A single tyrosine lies among the strands of the binding site on lipoprotein LpqN from Nocardia, surrounded by leucines, threonines and charged side chains. The site also takes in a helix and several loops, and the binder addressing it is a helical miniprotein of 90 residues. All structures and binding outcomes described here are computed, and none comes from an experiment.

The target sequence, which may be one domain of the protein: MFTSEPGVGGFTLQVPRLPGWTQGQLEGASSPGFVLHRFEAPTADAEMGTATVTVNAYSPIENADAALSTLRTLRATGPGWQESRNEPIEVCGHRGLRVTGIEVTTGLGRQLDFLEFPYESGGSVYPIQVGSQLRVADAARYEADLRTIFDGVRVGP

The starting binder: MRREEARELLRALADGSRPYFDLDPEERREILRLLDELAEENPEEREFFKSFKKVLEEGGPENDERAQMRLAYQMSQMGAYGAFRRFLRE

This is the structural model for those sequences.
Amino acid sequence: MFTSEPGVGGFTLQVPRLPGWTQGQLEGASSPGFVLHRFEAPTADAEMGTATVTVNAYSPIENADAALSTLRTLRATGPGWQESRNEPIEVCGHRGLRVTGIEVTTGLGRQLDFLEFPYESGGSVYPIQVGSQLRVADAARYEADLRTIFDGVRVGP
Amino acid sequence: MRREEARELLRALADGSRPYFDLDPEERREILRLLDELAEENPEEREFFKSFKKVLEEGGPENDERAQMRLAYQMSQMGAYGAFRRFLRE
């Protein structure tokens, strides 16, 4: 398990660490309260892009509905975004959404999957977004790894 | 600013060592110009570069919290695109 350091909100995110997956650089210092971790799948050709998982915690927002609405706006910034799955779920007892969609471009299509949930801590609401992306052609190759990662996400103090 | 300097700046944005809203207006213009060049050089990923550029332009001089979140999301996606990976290794 990878465990993030507590951020401004005093909570941590835990993500399964699978064999061959490597952690990318942290991008976390550019905004207060923002936490980003990126993990990359094993691949022989990193130049073509590989499957990735990102774990994003954003600055606090007014309430849970506003957090979920904001997260929907973020995922929709991708080019040609089309959702095929959007279902309620729970992550560590927090209500959220399981989302699947495709970015449709003139080049290679990408499939994205998300776990999105508001996390309440210290009187604040933090939007949490765990996302994966891969080329559509690679979906079967990484399906088991991504299921293991998504099933293992934990949040807490 | 030269393309080499713009590459280093883009790398710093991608790994989080330089926040975009801390850039001066000239640096911001150069990043936007670089994204236009990358879009033309990489037609299969052109729409990504245009989307990223749009997020940067809409987040311009304002430090709107929503604009910062959109930028942070886009920065999290930069490593997913092969053209970015190839360009940053040059």

Changed positions always belong to the binder. Each variant is made from the incumbent, the best design so far, and compared with it.

## Variant 1: positions 69 and 86

The changes are M to Y at position 69 and R to Y at position 86. In the binder's fourth helix, M69 packs on target Y58, S59 and L74; in the fifth, R86 rests on target E47.

Predicted affinity falls sharply, and the variant finds no reliable binding arrangement. A rigid ring may not fit where the flexible methionine does, but either change could be responsible.

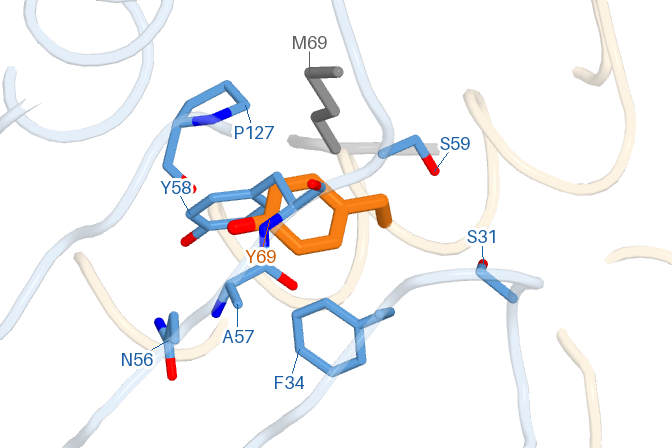
M to Y at position 69, laid onto the incumbent's pose near target F34, Y58, S59 and P127, with the old side chain gray, the new one orange and target residues blue. Throughout, dashed lines are the polar contacts of just the one model drawn; the description keeps to bonds found in a majority of the models.

## Variant 2: positions 43 and 74

This variant combines P to V at position 43 with Q to R at position 74. The loop proline has no lasting target contact, while Q74, in the fourth helix, hydrogen-bonds to target T77.

Predicted affinity is about level, so the incumbent stays. V43 grazes target T106, and salt bridges join R74 to target E103 and binder E45 to target R110. However, binder E47 loses its hydrogen bonds and packing with target T106, which may cancel those gains.

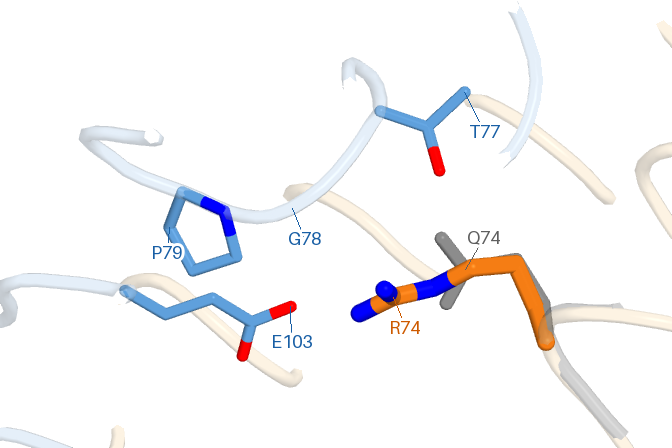
Q to R at position 74, with target T77, P79 and E103.

## Variant 3: position 66

The change is R to Q at position 66, in the fourth helix. The arginine packs on target I61, pairs with E62 and hydrogen-bonds to T70.

The change is predicted to be tolerated, without benefit, and is not kept. Q66 only brushes target T70, while binder E45 again pairs with target R110. Either the arginine's contacts are worth little or the new pair compensates.

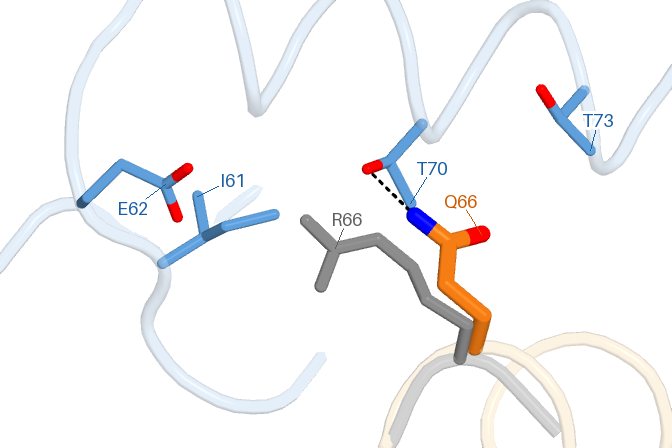
R to Q at position 66, with target I61, E62 and T70.

## Variant 4: positions 73 and 82

Here Y to V at position 73 accompanies G to H at position 82. Y73, in the fourth helix, lies against target L74, R75 and Q129. G82, in the fifth, lightly touches target E47 and M48.

The pair is predicted to be severely damaging, and no dependable complex emerges. Valine may leave much of the ring's space empty, and histidine may crowd the target, but these effects cannot be separated.

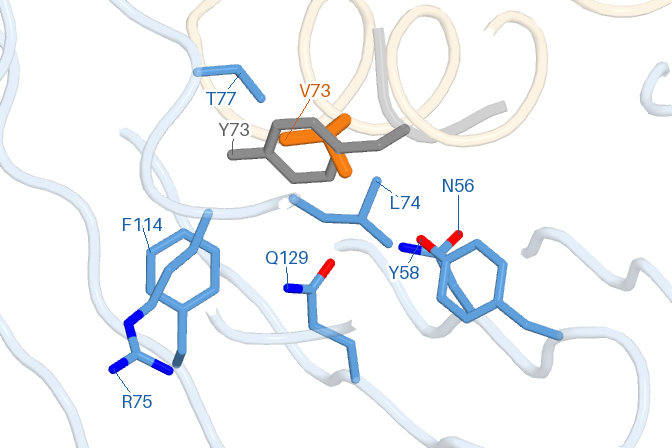
Y to V at position 73, with target L74, R75, F114 and Q129.

## Variant 5: positions 69 and 73

M to V at position 69 is combined with Y to V at position 73. The original residues sit one turn apart and flank target L74, with the methionine also reaching target Y58.

Predicted affinity decreases steeply, again without a credible pose. Short, β-branched valines probably cannot fill this patch, and they also suit helices poorly. Neither position has been changed alone, so their individual importance remains uncertain.

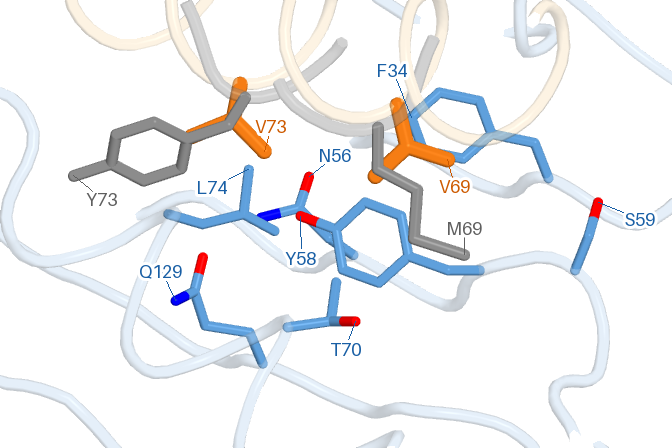
Y to V at position 73 and M to V at position 69, with target Y58, L74 and Q129.

## Variant 6: positions 47 and 86

The changes are E to R at position 47 and R to I at position 86. From the third helix, binder E47 packs on target T105 and T106 and hydrogen-bonds to the backbone and side chain of T106. Binder R86 touches the target's own E47.

The predicted effect is strongly negative, with no trustworthy placement of the binder. Arginine cannot accept hydrogen bonds as a carboxylate does, which could release the threonine loop. Losing R86, as in the first variant, may also contribute.

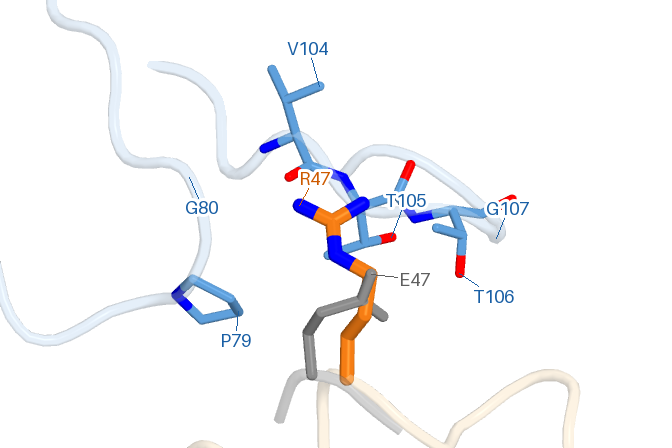
E to R at position 47, laid onto the incumbent's pose beside target P79, T105 and T106.

## Variant 7: positions 14 and 68

A to K at position 14 comes with Q to N at position 68. A14, in the first helix, just reaches target E27, and Q68, in the fourth, skims target S31.

Predicted affinity hardly moves, and neither change is retained. N68 stays in light contact with target S31. K14 forms a salt bridge with target E27 but also approaches target R38, so repulsion may offset attraction.

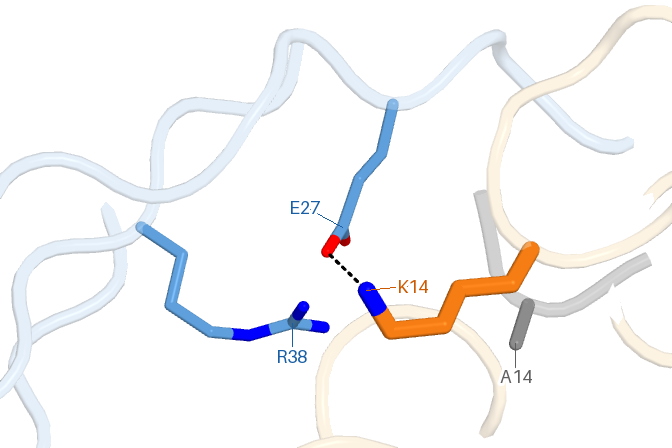
A to K at position 14, with target E27 and R38.

## Variant 8: positions 80 and 82

This variant carries A to S at position 80 and G to D at position 82. A80 ends the fourth helix and packs on target Q133, while G82 only grazes the target.

Predicted affinity rises, and this variant becomes the incumbent. S80 keeps the Q133 contact and hydrogen-bonds to target T52 and, through the backbone, R110. D82 forms a salt bridge with target R135, and binder Y73 gains packing on target F114. Small polar groups appear to suit this arginine-rich surface, although the credit belongs to the pair.

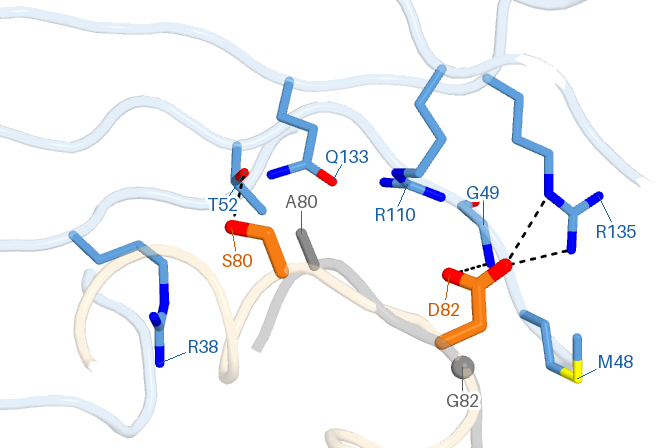
A to S at position 80 and G to D at position 82, with target T52, R110, Q133 and R135.

## Variant 9: position 44

The change is E to Q at position 44. This loop residue packs on target G107 and L108 and makes a backbone hydrogen bond with target T105.

The predicted effect is neutral, leaving the incumbent in place. Glutamine preserves these contacts, which suggests that they do not depend on the charge.

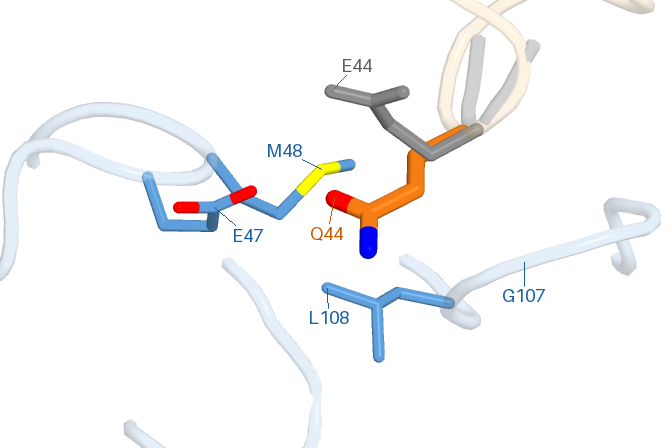
E to Q at position 44, with target G107 and L108.

## Variant 10: positions 75 and 85

M to V at position 75 is paired with R to Y at position 85. M75, in the fourth helix, makes no consistent target contact; R85, in the fifth, forms a salt bridge with target E40.

The combination is expected to hurt binding and is dropped. V75 brushes target R38, while Y85 packs on R38 and hydrogen-bonds to E40. The binder shifts, gaining contacts along its fourth helix but losing some at target P79, T105 and G107. A neutral hydrogen bond may be a poor substitute for the charge pair.

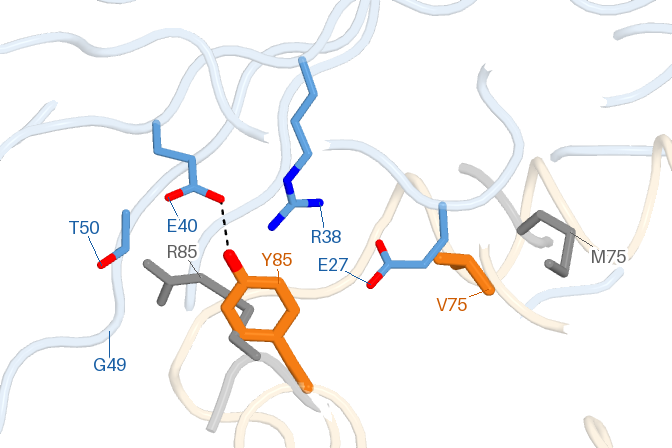
R to Y at position 85 and M to V at position 75, with target R38 and E40.

## Variant 11: position 82

The only change is D to M at position 82, where the aspartate pairs with target R135.

Predicted affinity falls drastically, and the complex has no convincing pose. Losing the salt bridge seems an incomplete explanation, since designs with glycine here do dock. More likely a large uncharged side chain fits badly among the target's arginines, which would also agree with the histidine variant.

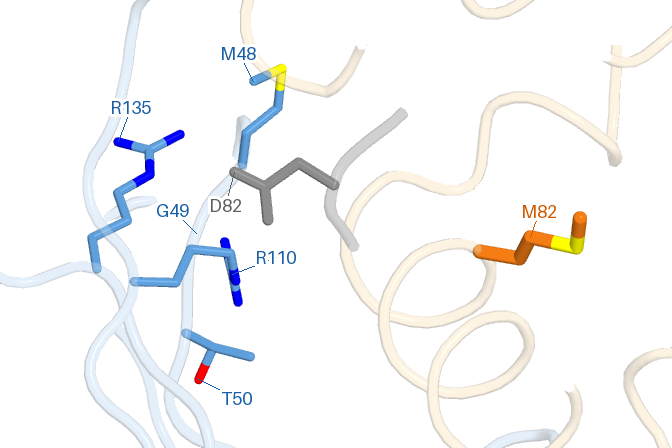
D to M at position 82, laid onto the incumbent's pose near target M48, R110 and R135.

## Variant 12: position 48

The change is F to Y at position 48, in the third helix. The phenylalanine makes only glancing contact with target P79.

This substitution is predicted to be advantageous and is carried forward. Y48 packs on target P79, E103, T105 and R110, and hydrogen-bonds to E103 and the backbone of R110. The added hydroxyl probably anchors the ring against this polar surface. Nearby, binder E44 gives up its contacts with target T105 and G107.

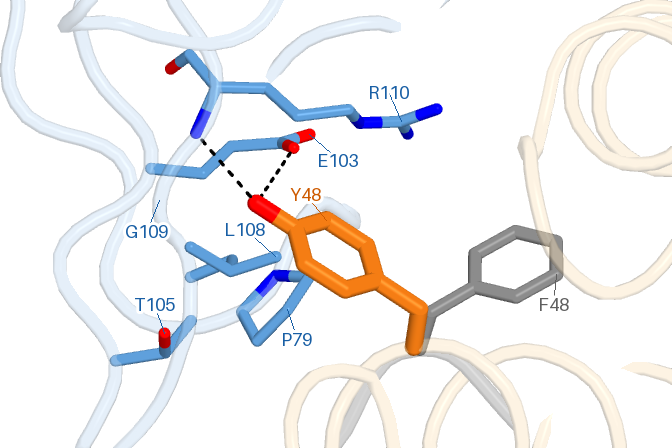
F to Y at position 48, with target P79, E103, T105 and R110.

## Variant 13: positions 47 and 74

E to Y at position 47 accompanies Q to Y at position 74. Binder E47 now packs on target P79 as well as T105 and T106, still hydrogen-bonding to T106. Q74 hydrogen-bonds to target T77.

Predicted affinity decreases, so the incumbent stands. Y74 packs on target T77 and bonds to its backbone, while Y47 keeps P79 and T105 but loses T106. Binder Y48 also loses its bond to the target R110 backbone. A looser hold on this loop is a plausible cause, though Y74 may play a part.

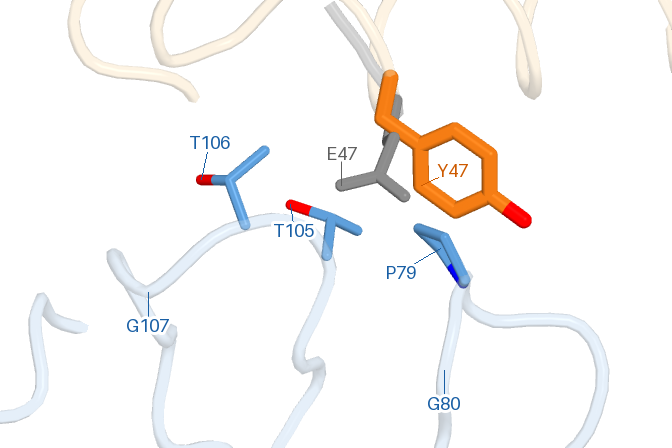
E to Y at position 47, with target P79, T105 and T106.

## Variant 14: positions 47 and 77

The changes are E to T at position 47 and Q to A at position 77. The glutamate holds target T106, and Q77, in the fourth helix, lightly touches target R110, L112 and Q133.

The predicted effect is negative, and both changes are discarded. A77 makes a backbone hydrogen bond with target Q133, but T47, like tyrosine before it, misses T106. That shared loss points to the glutamate's value, although it is never replaced alone.

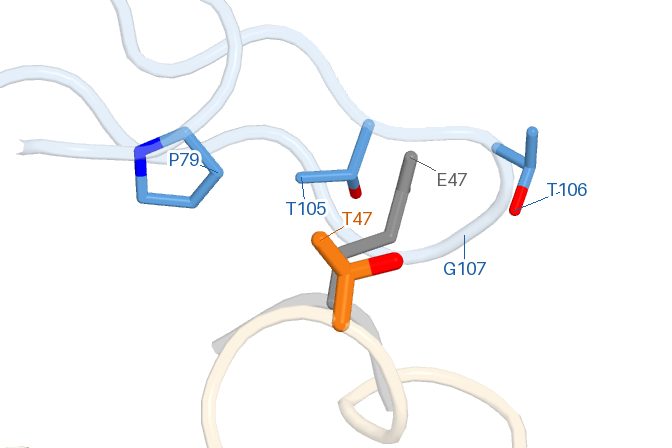
E to T at position 47, with target P79, T105 and T106.

## Variant 15: positions 44 and 77

E to Q at position 44 returns, together with Q to R at position 77. E44 now packs on target L108 and bonds to it backbone to backbone, while Q77 remains loosely placed near target L112 and Q133.

Predicted affinity increases, and both changes enter the incumbent. Q44 retains the L108 contacts. R77 forms a salt bridge with target E103, packs on L112 and Q133, and hydrogen-bonds to Q133; binder E45 also pairs with target R110. Because the change at 44 was neutral alone in an earlier incumbent, the arginine's reach and charge probably explain the gain.

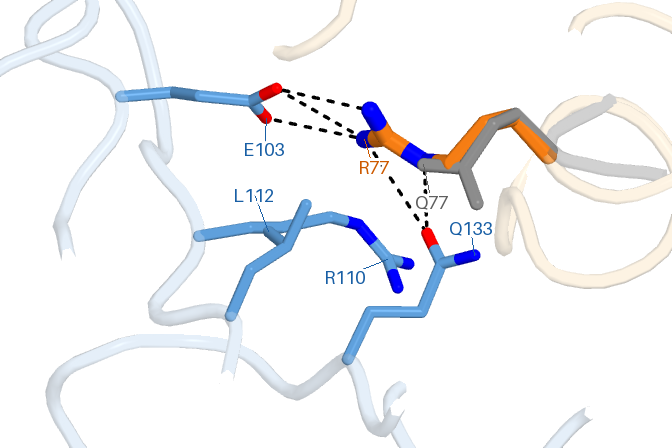
Q to R at position 77, with target E103, R110, L112 and Q133.

## Variant 16: position 85

The change is R to W at position 85, where the arginine pairs with target E40.

Tryptophan is expected to hurt binding and is not adopted. It packs on target R38 without engaging E40, and binder S80 loses its hydrogen bonds to target R38 and T52. As with tyrosine, a ring against R38 apparently fails to replace the salt bridge.

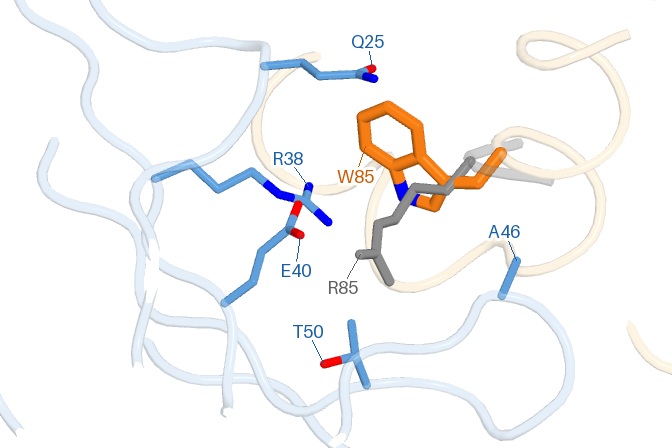
R to W at position 85, with target R38 and E40.

## What the predictions favor

The best design is variant 15, whose predicted affinity is far above that of the starting binder. It carries Q44, Y48, R77, S80 and D82, and its modelled interface is well defined.

Its sequence: MRREEARELLRALADGSRPYFDLDPEERREILRLLDELAEENPQEREYFKSFKKVLEEGGPENDERAQMRLAYQMSRMGSYDAFRRFLRE

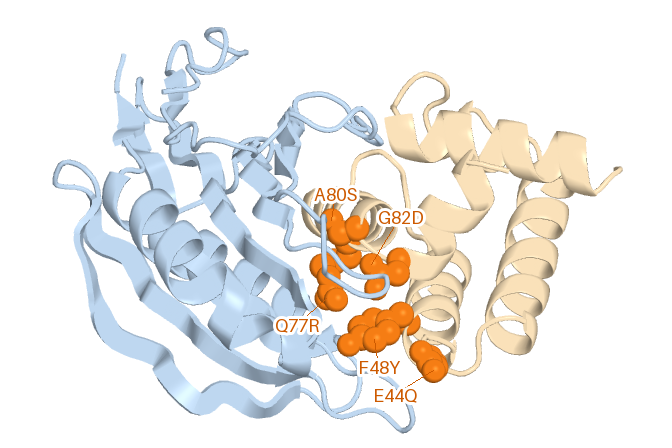
The whole final complex, with the target pale blue, the binder pale orange and side chains that differ from the start as orange spheres.

The predictions favor a hydrophobic patch bordered by well-matched polar groups. Binder M69 and Y73 cover the region around target Y58 and L74, and combinations that replace them fare badly. On the third helix, the preferred residues are glutamate at 47, bonding to target T106, and tyrosine at 48, bonding to target E103 and R110.

Across the target's strands, the favored binder has arginine at 77 for target E103, serine at 80 for T52, and arginine at 85 for E40. Position 82 suits a short acid, which pairs with target R135 at first and with R110 in the final model. Positions 44 and 66 appear to tolerate glutamine.

The predictions argue against bulky uncharged residues at 82, aromatic rings at 85, and valines at 69 and 73 together. They also give little reward for a new salt bridge that sits beside a like charge or comes with the loss of the hydrogen bonds to target T106.